Nanobody mutations at the surface of a Thauera DUF2796 domain-containing protein

The binder covers a patch of strands, helical segments and connecting loops on a DUF2796 domain-containing protein from Thauera. On this surface, leucines and alanines lie among acidic residues and arginines. All structures and binding effects described here come from computation, and none has been measured.

Target sequence: MACAALVGAAPLQAVHAHEGHETHEHHGDHEAHAAHEHGVATLRVVSADTVLMIEFASPLDNLVGFEHEPRTDEQRKAMADAERLLRDGAGLFRPSAGAECLLLGVKLDSPWPQDGHHEHRHGHDEAHEAGGDDGHADLEAEYRFECATPDRLKVLQTRLFDTFPRLRELRAERATASGQGSAALTPGKADLPL

Starting nanobody: EVQLVESGGGVVQPGGSLRLSCAASGFTLSSYILYWYRQAAGIERELIAAISDRGRTYYVDSVKGRFTISRDNSENTMYLQMNSLRAEDTGLYYCARESYDSTGFFPPGLAIWGQGTLVTVSS

In silico complex, binder last:
Amino acid sequence: MACAALVGAAPLQAVHAHEGHETHEHHGDHEAHAAHEHGVATLRVVSADTVLMIEFASPLDNLVGFEHEPRTDEQRKAMADAERLLRDGAGLFRPSAGAECLLLGVKLDSPWPQDGHHEHRHGHDEAHEAGGDDGHADLEAEYRFECATPDRLKVLQTRLFDTFPRLRELRAERATASGQGSAALTPGKADLPL
Amino acid sequence: EVQLVESGGGVVQPGGSLRLSCAASGFTLSSYILYWYRQAAGIERELIAAISDRGRTYYVDSVKGRFTISRDNSENTMYLQMNSLRAEDTGLYYCARESYDSTGFFPPGLAIWGQGTLVTVSS
Repeated sequence: MACAALVGAAPLQAVHAHEGHETHEHHGDHEAHAAHEHGVATLRVVSADTVLMIEFASPLDNLVGFEHEPRTDEQRKAMADAERLLRDGAGLFRPSAGAECLLLGVKLDSPWPQDGHHEHRHGHDEAHEAGGDDGHADLEAEYRFECATPDRLKVLQTRLFDTFPRLRELRAERATASGQGSAALTPGKADLPL
Repeated sequence: EVQLVESGGGVVQPGGSLRLSCAASGFTLSSYILYWYRQAAGIERELIAAISDRGRTYYVDSVKGRFTISRDNSENTMYLQMNSLRAEDTGLYYCARESYDSTGFFPPGLAIWGQGTLVTVSS
């Protein structure tokens, strides 16, 4: 990002190296890395009948600032704090009040669970004969609501940006009885039309 | 300033009853969906009952027919009447309020939780 300065070095491109805003950095293999952009996570929202399901998936870095197995007490605490915050689904998401939605469940799939609960492990493939690490660590969370008046579901609001300041964009997809759609949510535009 | 305080926990024999209270201060209970959760040792909190701002109730299967959630708006207090208690009902019981009210106001901050009240069912 702060790209330009380095570039005083001719610019040319050597590219690509650096700049700061946690952009794309060089960490090693930028093309493979492009699938996990800094500050970007996904949100899938599906509604059918009285059920509203929300799936959030994010590279771990967006939530705790690192993407490896925690090694220090500070890193383990950051993981536990993030997990606790993500389990508070009633604080993170607000479906339209007129639909009268009750949060009935939260399922969290963390790559290195700190709280000991049995969640699906990320990376369900055992392709790691050994190397169980497939080169990145994502956290997934699933929220189930039941709504008494689902025809009044018009919008989903989220506090994910307030809760995790490293998040800058949510690539959201919705699938409801009325159709499918996508949107990019940001801290200034955190409402998803349903 | 906004608080939920649980009370009414204690030690009881199997088959006994307890009534938990969740007193709210700093906000009007009737405008919110409210929940009771339970946490047994070594397990994450699990939802056990909910009551909407319009009085609709929900119970998980393991407590249905034995527990009753209610609220008294004049006392700004929610209750959980627990009958026919079993050993597996032992745990910390928390009340919680959703983060928004029935008008759609979604203030900063997460859902509001109480500190919990302990229920022990032992023979």

Residues are numbered sequentially along each chain, not by an antibody scheme. In the starting model, the binder's CDR2 gathers around target Glu100 and reaches target Leu102 and Leu104, while CDR3 rests against target Arg94, Ala97 and Arg159. Each design is compared with its parent, the best design up to that point.

Mutating Ser102 to Gly in the binder's CDR3 is predicted to weaken binding. The serine has no consistent contact with the target, and the mutant cannot be placed reliably, so contacts do not explain the loss. Glycine may make the loop too flexible.

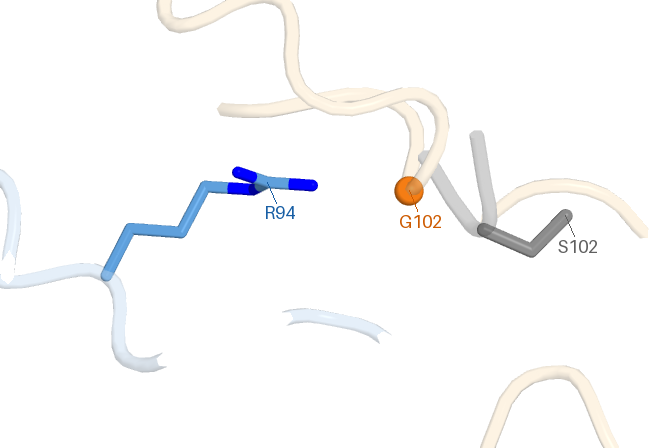
Binder Ser102 to Gly near target Arg94, with the old side chain in gray, the new residue in orange and the target in blue. Here and below, any dashes link polar atoms that lie close in one sampled model; the text goes by what most predictions agree on, which may be fewer bonds.

With binder Tyr100 to Gln, also in CDR3, the modelled interface deteriorates. The tyrosine lies against target Ala97, whereas the mutant has no well-defined binding mode. A flexible amide probably covers this small nonpolar residue less well than a ring does.

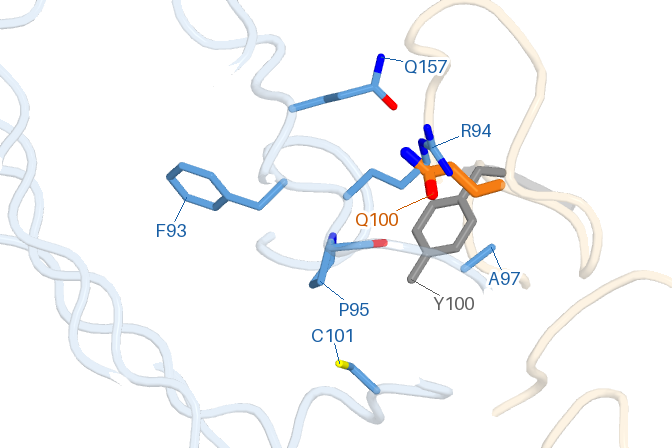
Binder Tyr100 to Gln, overlaid on the parent's pose, with target Arg94, Pro95 and Ala97.

Changing CDR3 residue Phe106 to Ala has a strongly negative predicted effect. The phenyl ring rests on target Arg94 and Arg159, and without it the binder's position becomes uncertain. Arginine offers a long aliphatic stem and a flat charged head for a ring to lie against, surfaces that a methyl group is probably too small to cover.

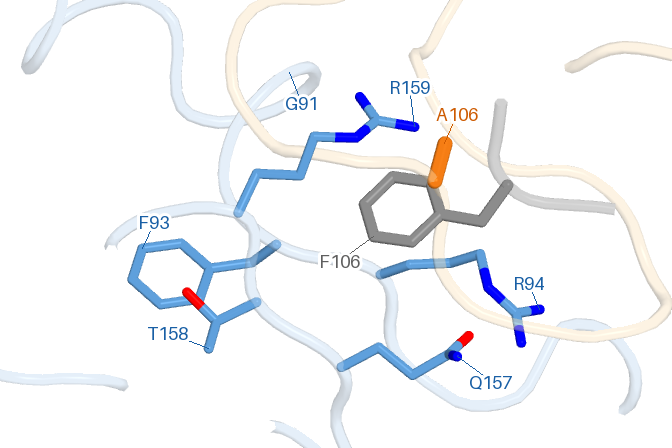
Binder Phe106 to Ala, overlaid on the parent's pose, with target Arg94 and Arg159.

At the same position, Phe106 to Ser is predicted to weaken binding greatly. No dependable complex emerges, suggesting that a small polar side chain cannot replace the ring against the target's arginines either.

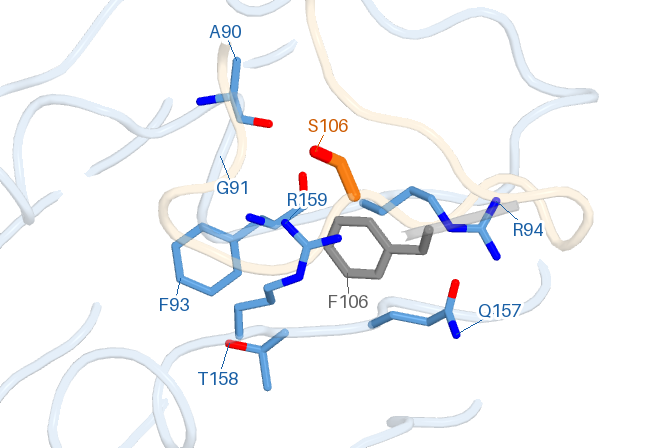
Binder Phe106 to Ser, overlaid on the parent's pose, with target Phe93, Arg94 and Arg159.

The design carrying Pro107 to Glu is predicted to bind much more weakly. This CDR3 proline makes no persistent target contact, and the mutant's placement is unresolved. The cause may be indirect, since proline restricts the backbone immediately beside binder Phe106.

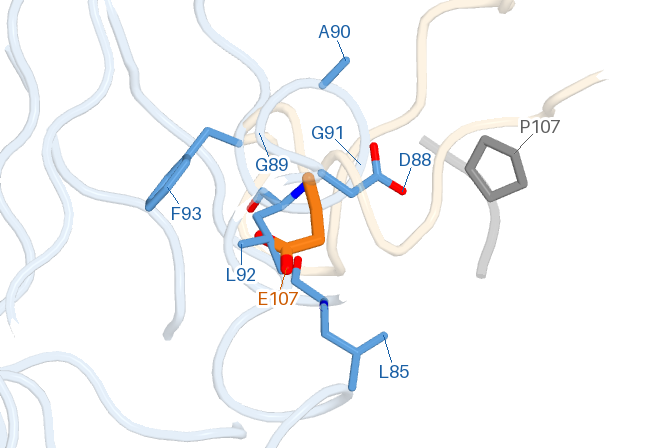
Binder Pro107 to Glu, overlaid on the parent's pose, with target Asp88, Ala90 and Gly91.

For binder Tyr100 to Glu, the modelled interface deteriorates sharply. The ring that met target Ala97 is gone, and no reliable arrangement takes its place. Glutamate resembles glutamine in size, so the larger loss may reflect the added cost of a negative charge at this site.

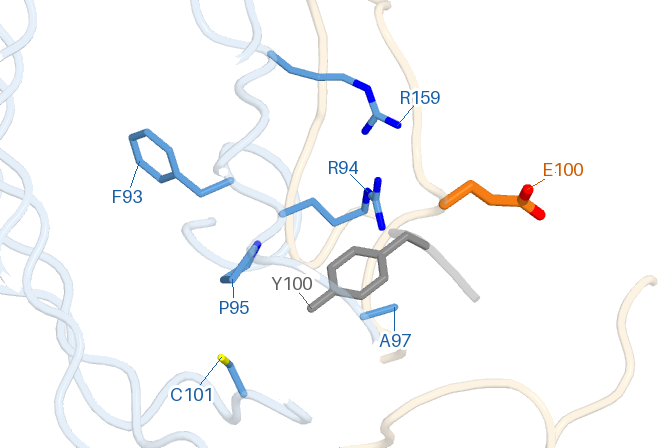
Binder Tyr100 to Glu, overlaid on the parent's pose, with target Pro95, Ala97 and Cys101.

Mutating Pro108 to Asp in CDR3 leaves predicted binding essentially unchanged. Both residues only graze target Arg159, although the binder shifts on the target. The acid gains no salt bridge with that arginine, and the mutation is not kept.

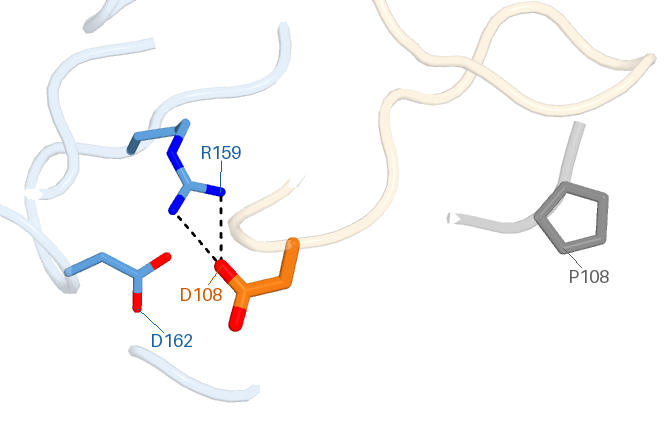
Binder Pro108 to Asp, with the parent overlaid on the new pose, near target Arg159 and Asp162.

In the binder's CDR1, Ile33 to Trp has a large negative predicted effect. Isoleucine lightly touches target Cys101 and Leu102, while the tryptophan design cannot be positioned with confidence. The indole may be too bulky for the space beside this strand.

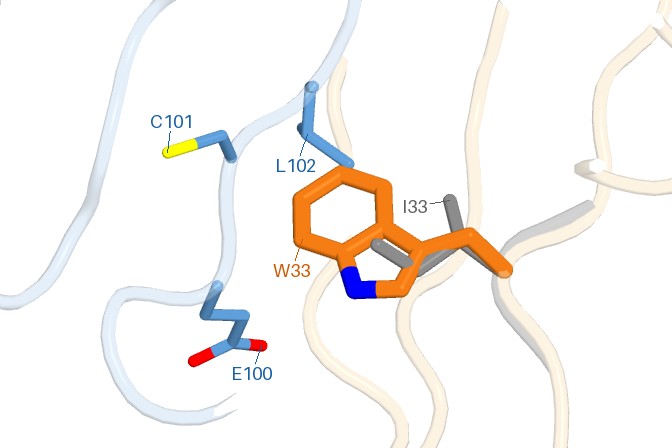
Binder Ile33 to Trp, overlaid on the parent's pose, with target Glu100, Cys101 and Leu102.

The CDR3 mutation Leu110 to Pro is predicted to weaken binding severely. Leucine has only marginal contact with target Arg159, which hardly accounts for the mutant's lack of a settled pose. Proline may force an unsuitable backbone shape on the loop.

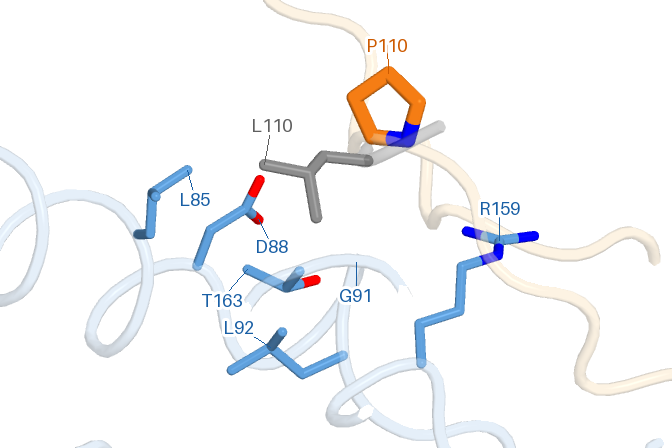
Binder Leu110 to Pro, overlaid on the parent's pose, with target Leu85, Asp88 and Arg159.

With the adjacent Gly109 to Gln, the nanobody is predicted to bind more weakly. Glycine just brushes target Arg159, and the mutant's binding geometry is uncertain. The loop may need a conformation that glycine adopts more easily than other residues.

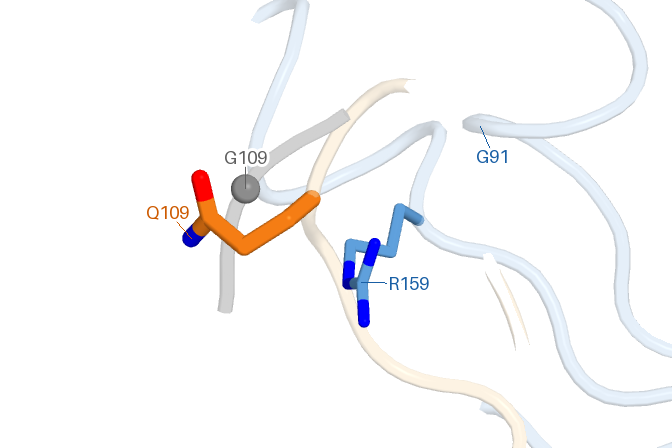
Binder Gly109 to Gln, overlaid on the parent's pose, with target Gly91 and Arg159.

Changing Asp53 to Tyr in CDR2, still on the starting sequence, is predicted to strengthen binding greatly. The aspartate holds a negative charge close to target Glu100, whereas tyrosine lies against that glutamate and hydrogen-bonds to the backbone of target Ala97. Elsewhere, binder Tyr35, Glu44 and Glu98 gain contacts with target Leu103, Arg87 and Ala90, respectively, although binder Arg54 loses its salt bridge to Glu100. Relief of repulsion and the new contacts probably both contribute. This design becomes the parent.

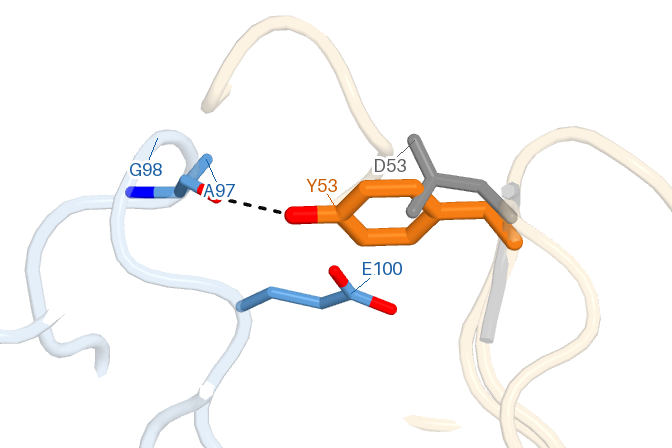
Binder Asp53 to Tyr with target Ala97, Gly98 and Glu100.

On this parent, the predicted effect of Arg56 to Phe in CDR2 is strongly negative. The arginine forms a salt bridge with target Glu100, hydrogen-bonds to its backbone and lies along target Leu102 and Ala148. The mutant yields no trustworthy pose, plausibly because a phenyl ring can supply neither polar interaction.

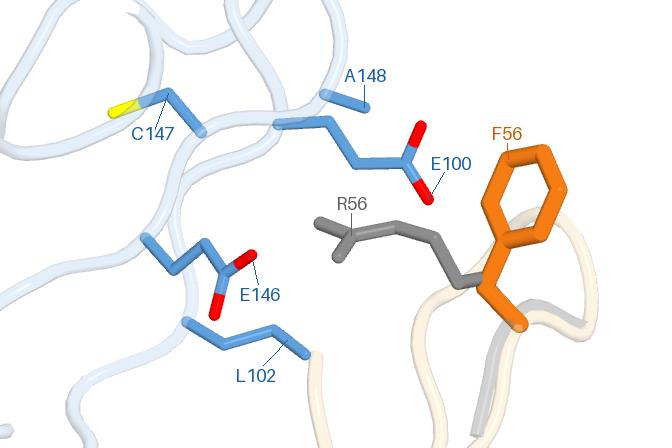
Binder Arg56 to Phe, overlaid on the parent's pose, with target Glu100, Leu102 and Ala148.

Binder Gly109 to Leu makes the modelled interface deteriorate markedly. Glycine skims target Gly91 and Arg159, but leucine finds no steady partner. Binder Glu98 and Tyr100 lose their packing against target Ala90 and Ala97, respectively, even as the salt bridge from binder Arg54 returns. These losses suggest that a side chain here disturbs the rest of CDR3.

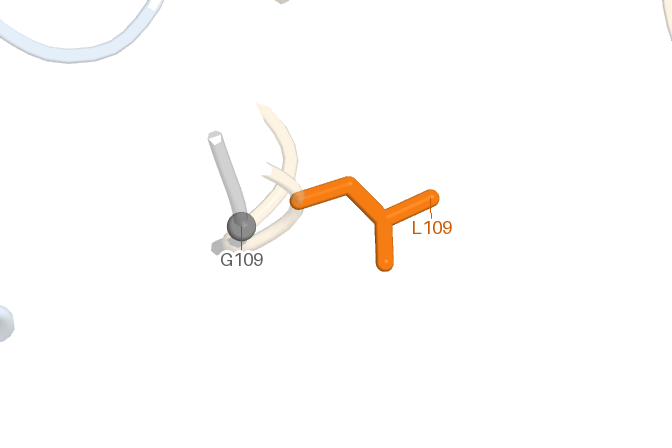
Binder Gly109 to Leu, with no target residue near enough to be shown.

With Leu110 to His in CDR3, the design is predicted to bind more tightly. Both side chains make only light contact with target Leu85, Asp88 and Gly91, and leucine's slight touch on target Thr163 disappears, so local contacts offer little explanation. Binder Phe106, however, gains packing against target Thr158. Histidine may suit this partly polar site and help seat the loop, without the backbone restriction of proline. The mutation joins Tyr53 in the new parent.

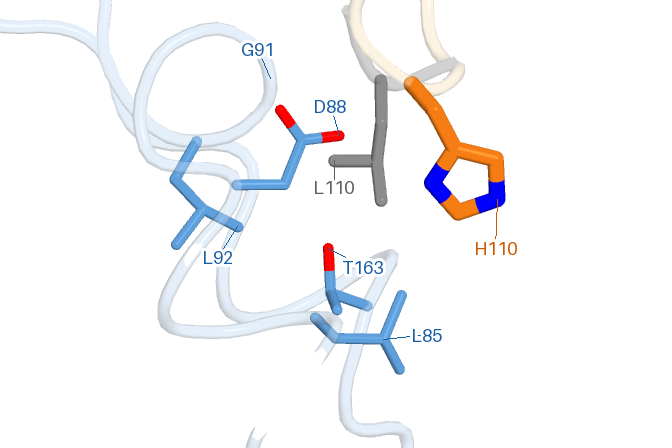
Binder Leu110 to His with target Leu85, Asp88, Gly91 and Thr163.

Mutating binder Gly109 to Tyr is predicted to weaken binding substantially. A glancing contact with target Gly91 gives way to one with target Arg159, and binder framework residue Trp113 loses its hydrogen bond to target Asp88. Binder Arg54 exchanges its backbone hydrogen bond to target Glu100 for a salt bridge. Polar, aliphatic and aromatic replacements all fare worse than glycine, consistent with a loop shape that accommodates side chains poorly here.

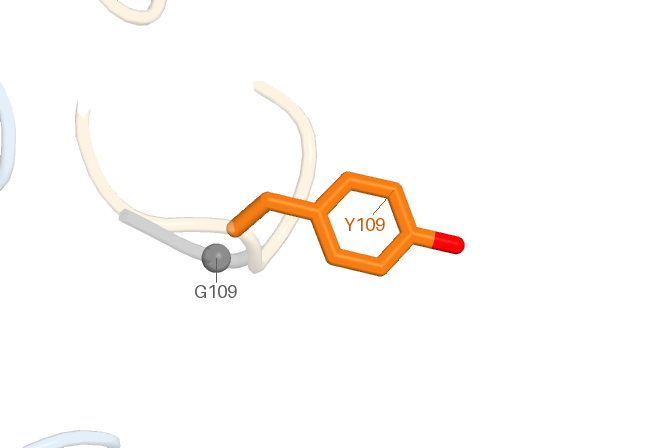
Binder Gly109 to Tyr, with no target residue within drawing distance.

When Phe106 to Ala is made in the current parent, the modelled interface again deteriorates sharply. Here the binder's ring sits among target Phe93, Arg94, Gln157, Thr158 and Arg159, and its backbone hydrogen-bonds to Arg159. Alanine retains only a faint contact with Arg159. Binder Ala50 and Glu98 also lose their packing on target Leu102 and Ala90, and new polar contacts from binder Arg54 and Asp101 do not compensate. The ring appears to anchor the wider interface.

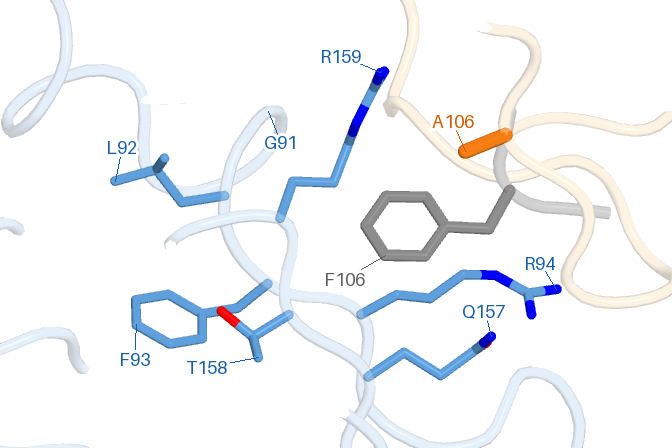
Binder Phe106 to Ala with target Phe93, Arg94, Gln157, Thr158 and Arg159.

The predicted effect of Arg54 to Gly in CDR2 is about neutral. Glycine gives up the arginine's packing against target Glu100 but keeps the backbone hydrogen bond to it, which suggests that the main chain does the useful work here. The parent retains Arg54.

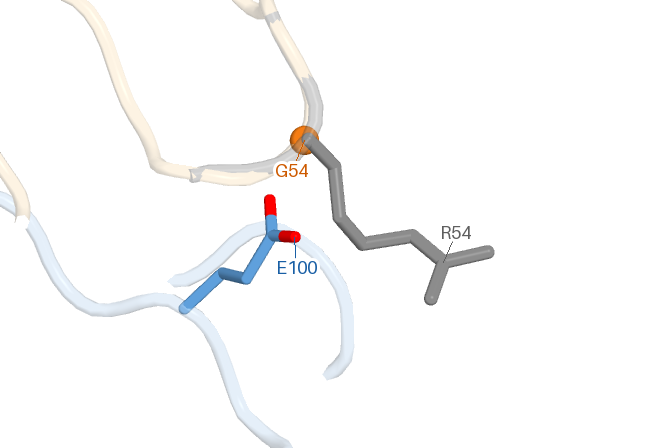
Binder Arg54 to Gly beside target Glu100.

The design with Phe106 to Tyr is predicted to bind far more weakly. Tyrosine still meets target Arg94 and Gln157 and reaches Ala97, but it leaves Phe93, Thr158 and Arg159, and its backbone hydrogen bond moves to Gln157. The binder shifts, with its Ile33 and Tyr35 losing their hold on target Leu102 and Leu103, while its Tyr35 and Tyr37 engage target Ala90 and Asp88. The added hydroxyl probably does not fit where the phenyl ring sits.

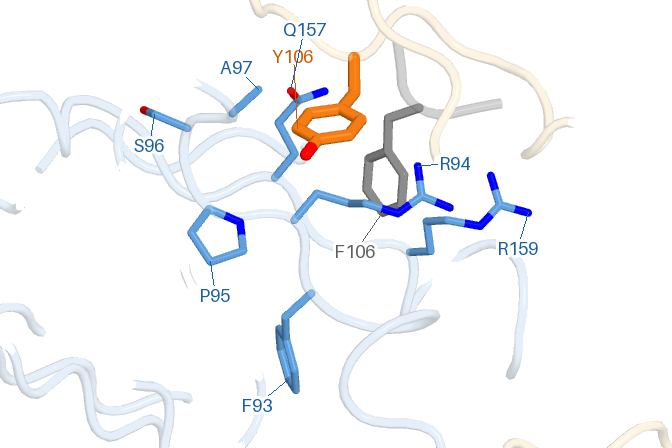
Binder Phe106 to Tyr with target Arg94, Ala97, Gln157 and Arg159.

The best design overall combines Asp53 to Tyr with Leu110 to His. Its interface is modelled with confidence, and it is predicted to bind much more tightly than the starting nanobody.

Final sequence: EVQLVESGGGVVQPGGSLRLSCAASGFTLSSYILYWYRQAAGIERELIAAISYRGRTYYVDSVKGRFTISRDNSENTMYLQMNSLRAEDTGLYYCARESYDSTGFFPPGHAIWGQGTLVTVSS

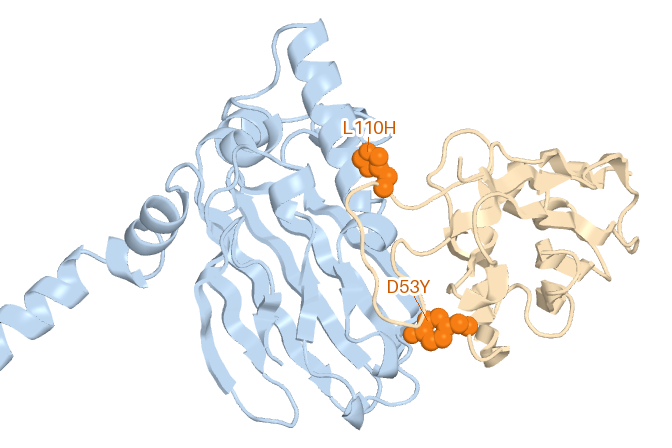
The final complex, with the target in pale blue, the binder in pale orange and the side chains of binder Tyr53 and His110 as orange spheres.

The predictions favor a binder that holds this target in two main places. In CDR3, they favor phenylalanine at 106 against target Arg94, Arg159 and their neighbors, and tyrosine at 100 over target Arg94, Pro95 and Ala97. In CDR2, they favor surrounding target Glu100 with a neutral, hydrogen-bonding aromatic at 53 and arginine at 56, while the side chain at 54 appears dispensable. Binder Ile33, Tyr35, Leu47, Ala50 and Tyr58 cover the target strand from Leu102 to Leu104, although of these only position 33 is tested. CDR3 positions with little direct contact also matter, with serine preferred at 102, proline at 107, glycine at 109 and histidine at 110, whereas 108 tolerates aspartate. On the binder, the predictions disfavor acidic residues at 53, 100 or 107, tryptophan at 33, phenylalanine at 56, proline at 110, larger residues at 109, loss of the ring at 100 or 106, and even an added hydroxyl on Phe106.